Scientist: The target is 5-formyltetrahydrofolate cyclo-ligase from Actinomycetes.

Target sequence: MTFHDIDGKDAWRRRVLHVRKQQTIDDRDRASWRIADHIGKVARPGQAVAAYVPMDSEPGSVAMLDALVDAGVQVLLPFTVVNSPLSWALYTGPADLSPAAFGLREPTGPDLGPGGLARADAIIVPALAVDCRGVRLGRGAGYYDRSLAMVDGDVPLIAVVNDAELVDALPDEPHDIRMTHALTPSGGLQALVPAEFVGSRT

Starting minibinder sequence: MRKQTKKEEFKIWIEDQGNEELVDENGEFTEKMEEILDNAPEDKSVKEIFEEAGVDLDLENEDVQKDLKEFLEEEKEERKQ

Structure prediction before any mutation:
Amino acid sequence: MTFHDIDGKDAWRRRVLHVRKQQTIDDRDRASWRIADHIGKVARPGQAVAAYVPMDSEPGSVAMLDALVDAGVQVLLPFTVVNSPLSWALYTGPADLSPAAFGLREPTGPDLGPGGLARADAIIVPALAVDCRGVRLGRGAGYYDRSLAMVDGDVPLIAVVNDAELVDALPDEPHDIRMTHALTPSGGLQALVPAEFVGSRT
Amino acid sequence: MRKQTKKEEFKIWIEDQGNEELVDENGEFTEKMEEILDNAPEDKSVKEIFEEAGVDLDLENEDVQKDLKEFLEEEKEERKQ
């Protein structure tokens, strides 16, 4: 069987998730440690970073959140509120997370409301892959994506991906929100070239 | 004080599994998931239910199995209304 007409986002998602599922615990731990070592470069002490609680299969871990807190950065984590826009909670350490169903963890720190995102000086975004133009491949549910649409265009958007998941090109759509940076275990924080610069005259 | 619903947590967990058969790109249940919710036998384990539906889920964790069983039961009750 040949993948002529399905080299779109769904085919990319399947490939990335398949590879992630095959990672050893040591591979995931190593990626997590290296990301935590790099994460301090995304903000200065006293600044705020909007982030997420990584799933076990994702590159990164609570260690990256703790590294930011240890560096004096305010960490904001999203949570859902019934019949309300996404809300943001302050994260000050592991006691600010509690177990939820299916092995998930949810923020329990001080609630800053939906307006808490406006504090963010940078936003760390979960991704399956990102390309050199800033095209991001997300998981599909769009939960974090909807919040990103509400953010000022000046705020750095940093996709956290494994080394192999920073790729040359991904399928894109006209209204996709572009990442400004990638953060990878080996490469650290890397600026991306926004797609609008590709058409420059020379 | 604040809590995601078990339905939202299920959807997040399904996406982490890389499963495309139960939750679509908009975060809504697929027709396959709707059929499971309507028709899942009460006398079968969650492993059996999803294996017979041809769905590959990581169900080694007993707490996850319990959460999934409770979720299926809660959704089945809601759908009777």
């Amino acid at each position: 069987m040949t993948f002529h007409d399905i080299d779109g986002k769904d085919a990319w998602r399947r490939r990335v998730l398949h590879v992630r599922k095959q990672q050893t615990i040591d591979d995931r731990d190593r990626a997590s440690w290296r990301i935590a070592d790099h994460i301090g470069k995304v903000a200065r002490p006293g600044q705020a970073v909007a982030a997420y609680v990584p799933m076990d299969s994702e590159p990164g871990s609570v260690a990256m959140l703790d590294a930011l807190v240890d560096a004096g950065v305010q960490v904001l984590l999203p949570f859902t509120v019934v019949n309300s826009p996404l809300s943001w909670a302050l994260y000050t350490g592991p006691a600010d997370l509690s177990p939820a169903a299916f092995g998930l963890r949810e923020p329990t720190g001080p609630d800053l409301g939906p307006g808490g995102l406006a504090r963010a000086d940078a936003i760390i975004v979960p991704a399956l892959a990102v390309d050199c133009r800033g095209v991001r491949l997300g998981r599909g549910a769009g939960y974090y994506d909807r919040s990103l649409a509400m953010v000022d265009g000046d705020v750095p958007l940093i996709a956290v991906v494994n080394d192999a998941e920073l790729v040359d090109a991904l399928p894109d759509e006209p209204h996709d929100i572009r990442m400004t940076h990638a953060l990878t275990p080996s490469g650290g924080l890397q600026a991306l070239v926004p797609a609008e610069f590709v058409g420059s005259r020379t | 004080m604040r809590k995601q619903t078990k339905k939202e947590e299920f959807k997040i967990w399904i996406e982490d599994q890389g499963n495309e058969e139960l939750v679509d790109e908009n975060g809504e249940f697929t027709e396959k998931m709707e059929e499971i919710l309507d028709n899942a036998p009460e006398d079968k384990s969650v492993k059996e239910i999803f294996e017979e539906a041809g769905v590959d889920l990581d169900l080694e964790n007993e707490d996850v199995q319990k959460d999934l069983k409770e979720f299926l039961e809660e959704e089945k009750e809601e759908r009777k209304q």

Colleague: The structures and binding changes we discuss are all computed predictions, not experimental observations.

Scientist: The first trial is D67L, in the binder's fourth helix. What happens?

Colleague: It is predicted to be severely damaging. D67 rests against target A101 and F102 and hydrogen-bonds to the F102 backbone. Leucine's side chain cannot make that bond, which may be the trouble, though the variant has no reliable placement on the target to inspect. The starting design remains the reference, the best so far.

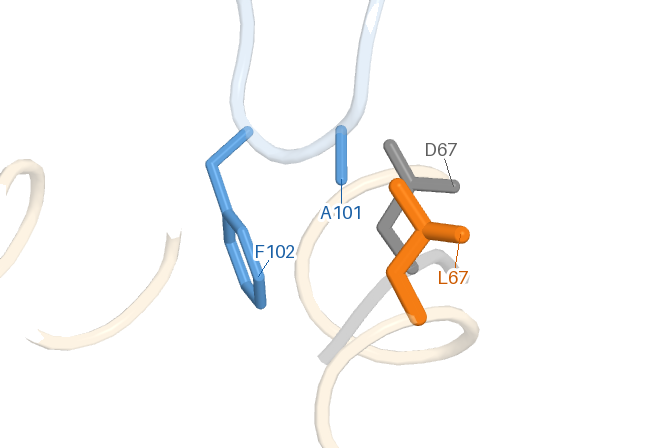
Binder edit D67L beside target A101 and F102, with the old side chain gray, the new one orange and target residues blue. Throughout, dashed lines are the polar contacts of just the one model drawn; the discussion ignores those that don't recur across predictions.

Scientist: What about E9N/E15H/D16H, all in the first helix?

Colleague: Predicted affinity rises, and this becomes the reference. Binder E9 sat near target E106, acid beside acid. Neutral N9 probably relieves that repulsion and still touches target A101, F102 and L104, though the hydrogen bond to the A101 backbone goes.

H15 stays against target A141 but gives up the backbone bond there and the contact with R139. H16 remains on target M55, trading aspartate's bond to S57 and salt bridge with R139 for hydrogen bonds to E58 and R139. Elsewhere, binder E21 pairs with target R14, and binder E25 bonds to target G142. No edit can take the credit alone.

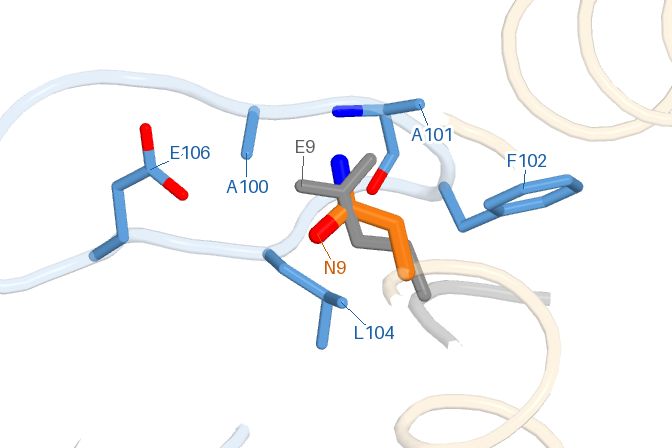
Binder edit E9N with target A100, A101, F102, L104 and E106.

Scientist: And K6W/H15I/D67V, spanning the first and fourth helices?

Colleague: That scores far below the reference in the prediction. Binder W6 adds target A101 to the F102 contact lysine had, and I15 moves from target A141 to Y143. V67 still touches F102 but loses A101 and the backbone hydrogen bond. The binder also repositions, and its H16 lets go of target E58. Losing the bond at 67 would fit the D67L result, but the other edits may contribute.

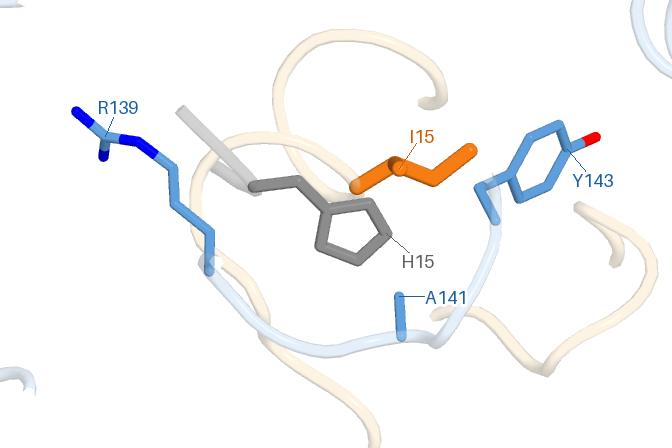
Binder edit H15I with target R139, A141 and Y143.

Scientist: How does E25L, in a binder loop, fare?

Colleague: Predicted affinity falls sharply, and the model cannot settle on a bound arrangement. The link from E25 to target G142 runs backbone to backbone, so leucine could in principle keep it, and the contacts don't explain the loss. Perhaps the loop needs a polar residue to hold its shape.

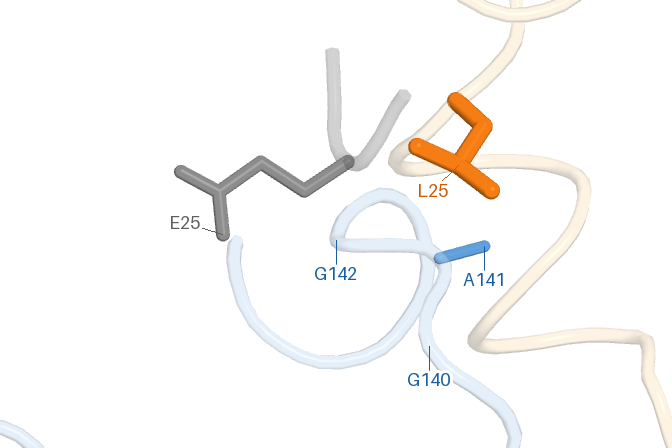
Binder edit E25L, laid onto the earlier design's pose, with target G140, A141 and G142.

Scientist: Next is E21R/E25Q/L68N, two loop edits and one in the fourth helix.

Colleague: It comes out far behind in the prediction, again without a trustworthy pose. Binder E21 had a salt bridge with target R14, and arginine would put two positive charges together. N68 replaces a leucine lying against target F102 with a polar amide, while Q25 removes a charge at the residue bonded to target G142. Any of these could be responsible.

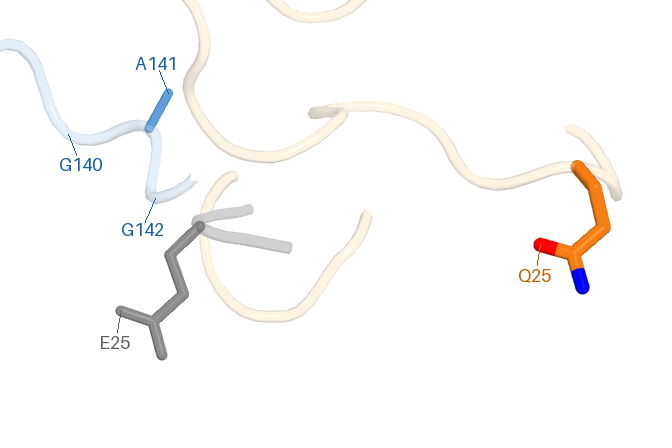
Binder edit E25Q, laid onto the earlier design's pose, with target G140, A141 and G142.

Scientist: What does L68Y do in that helix?

Colleague: It is predicted to be damaging, though less severely. Where leucine sat snugly against target F102, tyrosine only grazes it. Binder K6 also loses F102, and binder E21 loses its salt bridge. New contacts form, including binder W13 with target M55 and binder D56 with target K21, without making up the difference. I infer that leucine's shape fits here better than a large, flat ring.

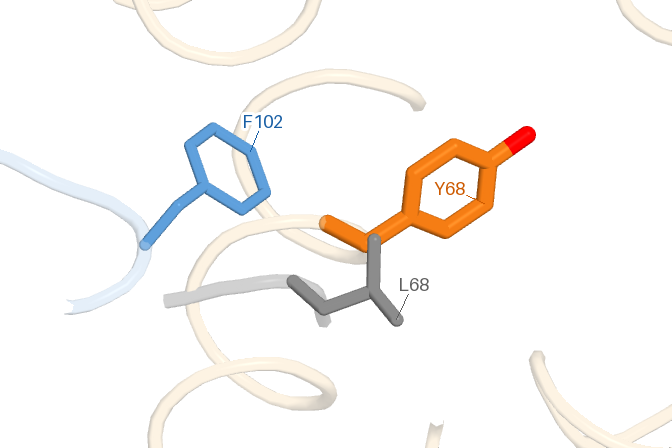
Binder edit L68Y with target F102.

Scientist: Take Q4I/N9V/W13F, in the opening loop and first helix.

Colleague: Predicted affinity drops steeply. In the reference, binder Q4 hydrogen-bonds to target E106 and the T80 backbone, N9 lies against target A101, F102 and L104, and W13 meets target F102. The edits remove both amides and shrink the aromatic ring. Lost polar pairing or poorer packing could matter, but the variant's placement is too uncertain to say.

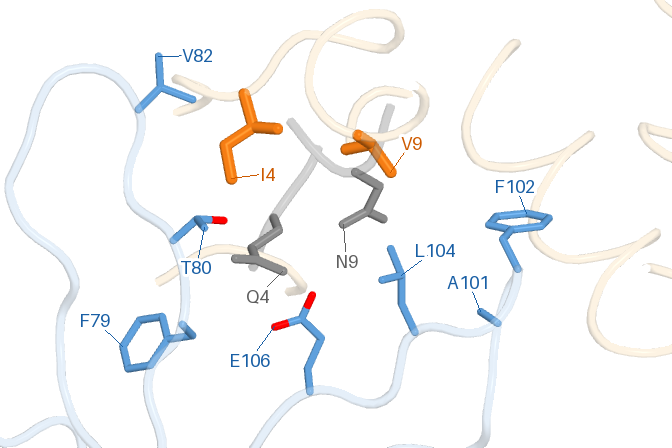
Binder edits N9V and Q4I with target F79, T80, V82, A101, F102, L104 and E106.

Scientist: And Q4K/G18A/E35K, in two loops and the second helix?

Colleague: This comes out ahead in the prediction and is the new reference. K4 keeps the bond to the target's T80 backbone and lies along T80 and E106. A positive side chain plausibly suits that acidic neighbor, although no salt bridge appears and glutamine's bond to E106 is gone. A18 brings a methyl group against target R139, which glycine only brushed. Position 35 has no lasting target contact with either residue.

The binder also settles differently. Its N9 now bonds to target E106, and its M1 reaches target F79 and D111, while its R2 leaves F79, P107 and T108. The gain belongs to the combination.

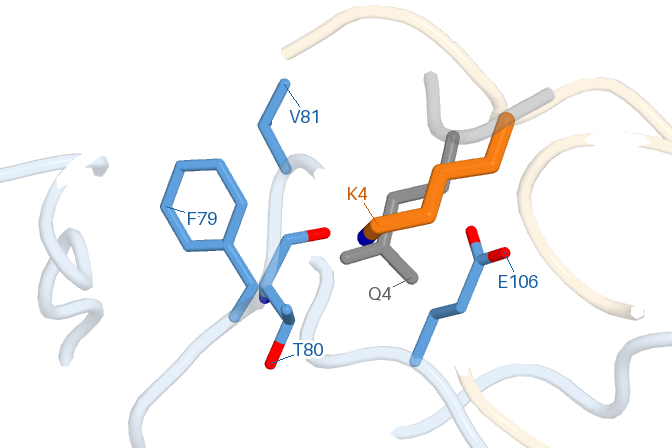
Binder edit Q4K with target F79, T80, V81 and E106.

Scientist: What about L37I, in the second helix?

Colleague: It is predicted to be advantageous, so it is carried forward. Neither leucine nor isoleucine makes steady contact with the target. Elsewhere, binder K4 gains target F79 and A18 gains target R13, while binder N9 loses F102. A change in the binder's internal packing could be behind this, but the contacts give no direct explanation.

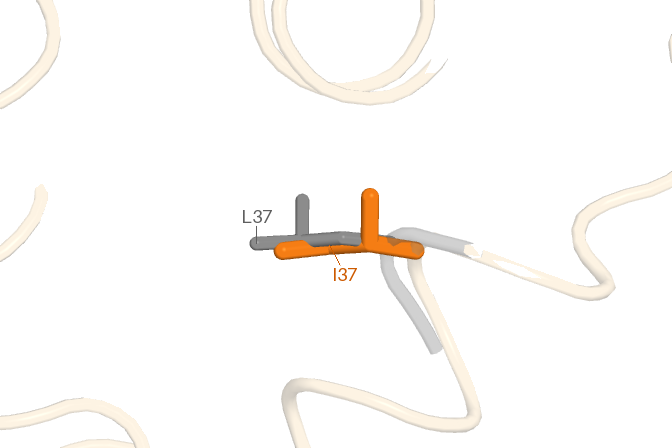
Binder edit L37I, with no target residue close enough to be drawn.

Scientist: Back in the fourth helix, how does L68A compare?

Colleague: It falls far below the reference in the prediction. Alanine hardly reaches target F102. Binder M1 and K4 also come off target F79, although binder R2 regains contacts along target P107 to G109. Since both tyrosine and alanine loosen the F102 contact, this position seems to need a nonpolar side chain of about leucine's size and shape.

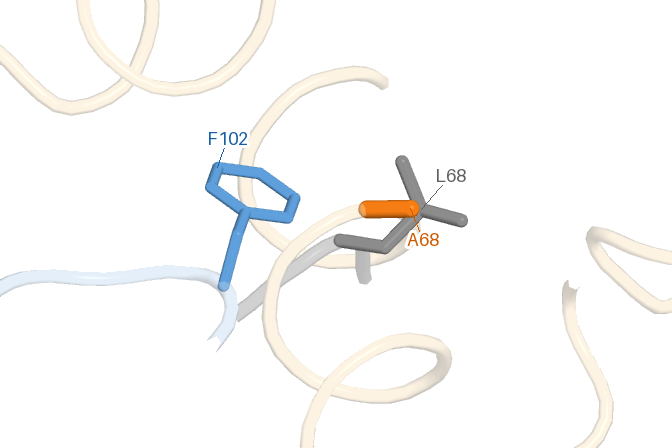
Binder edit L68A with target F102.

Scientist: And H15F, exchanging one ring for another in the first helix?

Colleague: The model predicts a large loss of affinity. In this reference, H15 touches target A141 and Y143 and hydrogen-bonds to Y143. Phenylalanine keeps only A141, and binder M1 and K4 lose contacts too. The likely lesson is that histidine's ring nitrogens matter, because they offer hydrogen bonding that a hydrocarbon ring cannot.

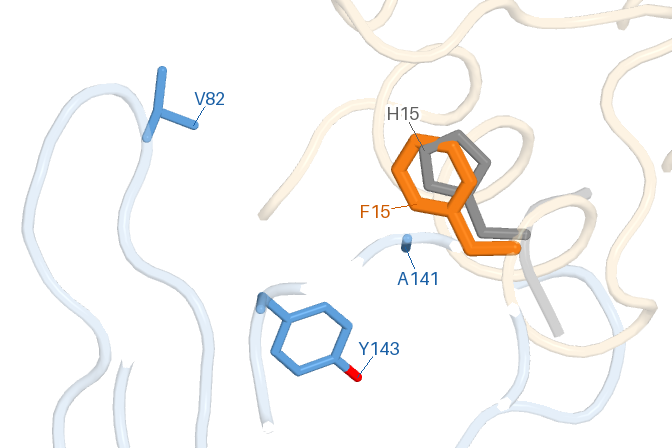
Binder edit H15F with target V82, A141 and Y143.

Scientist: What comes of E8Q/K11Y/D67S, in the first and fourth helices?

Colleague: Together they are predicted to be very damaging. Binder positions 8 and 11 had only glancing contacts near target V82. Q8 stays marginal, and Y11 finds no steady partner. S67 preserves aspartate's contacts, including the bond to the target's F102 backbone, so keeping that bond does not guarantee a good result. The binder moves, with M1 and K4 leaving target F79, but the local contacts don't reveal which edit is responsible.

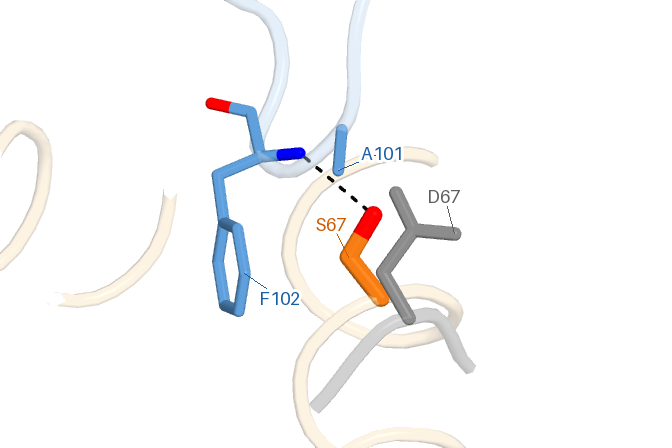
Binder edit D67S with target A101 and F102.

Scientist: R2K keeps the positive charge in the opening loop. How does it do?

Colleague: Predicted affinity falls. By now R2 only skims target F79, V81 and E106, and lysine loses even that. Binder N9's hydrogen bond to E106 disappears as well. Arginine's longer reach and broad charged tip may help steady this region, though such light contacts are thin evidence.

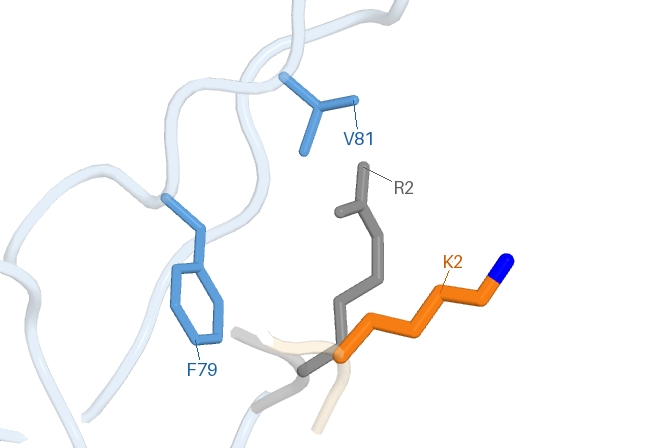
Binder edit R2K with target F79 and V81.

Scientist: How about I12V/A18V/D56V, in the first helix and two loops?

Colleague: They come out far behind in the prediction. The shorter V12 keeps target L104 but loses T80. V18 touches target R13 and R139, just as alanine did. V56 cannot form aspartate's salt bridge with target K21 and drops out of the interface. Binder N9 and H15 also lose their bonds to target E106 and Y143. Reduced packing and lost polar pairs are plausible causes, but none is isolated.

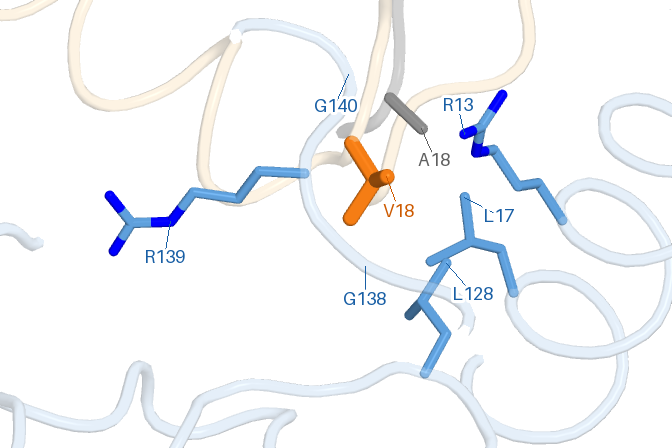
Binder edit A18V with target R13, L17, L128, G138, R139 and G140.

Scientist: And K4I/I12L/W13L, in the opening loop and first helix?

Colleague: That also scores far below the reference in the prediction. I4 still touches target F79 and E106 but lacks the bond to the T80 backbone. L12 leaves target L104 and only brushes P78 and T80. L13 keeps target F102 and adds M55 and L104, yet the binder is displaced and its H15 loses the bond to target Y143. The new nonpolar contacts apparently cannot replace the earlier fit.

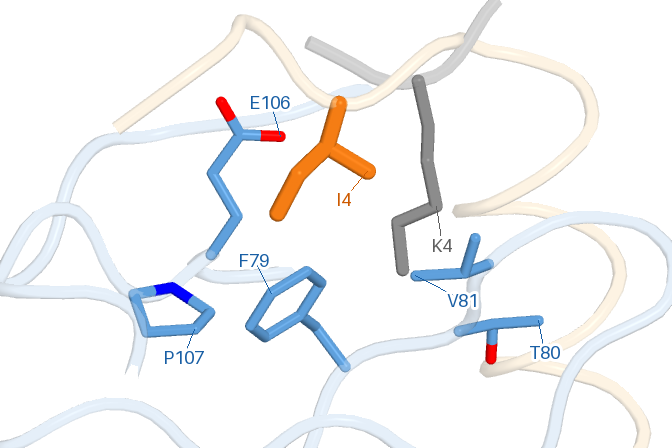
Binder edit K4I with target F79, T80, V81, E106 and P107.

Scientist: Which design is best overall?

Colleague: The one carrying Q4K/E9N/E15H/D16H/G18A/E35K/L37I. It is predicted to bind far better than the start, and its modelled interface is confident.

Final sequence: MRKKTKKENFKIWIHHQANEELVDENGEFTEKMEKIIDNAPEDKSVKEIFEEAGVDLDLENEDVQKDLKEFLEEEKEERKQ

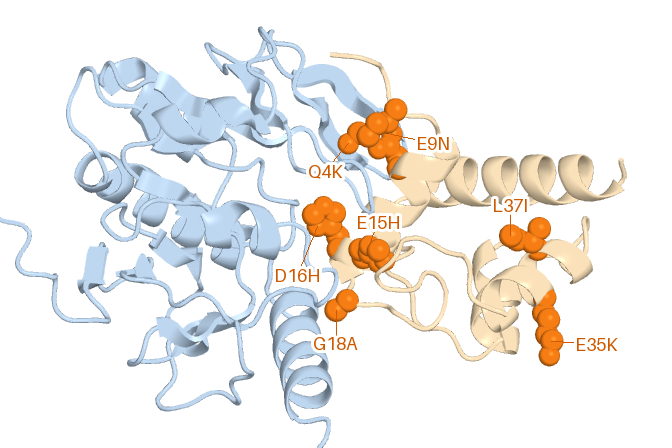
The whole final complex, with the target pale blue, the binder pale orange and side chains that differ from the start as orange spheres.

Scientist: So what does this target want from a binder?

Colleague: The predictions favor surrounding target F102 with binder K6, F10, W13, V64, D67 and L68. Single edits support a medium-sized aliphatic side chain at 68 and a small hydrogen-bonding one at 67. They also support histidine at 15, able both to touch and to bond with target Y143, and arginine over lysine at 2.

With less direct evidence, the predictions favor binder K4 and a neutral N9 near target E106, I12 against target T80 and L104, H16 and a small A18 by target R139, and an acid at 56 facing target K21. Binder M1 and K4 cover target F79, and isoleucine is preferred at 37, away from the interface.

They argue against placing an acid beside target E106, enlarging or shrinking binder L68, and trading polar side chains for nonpolar ones at binder positions 15, 25 and 67.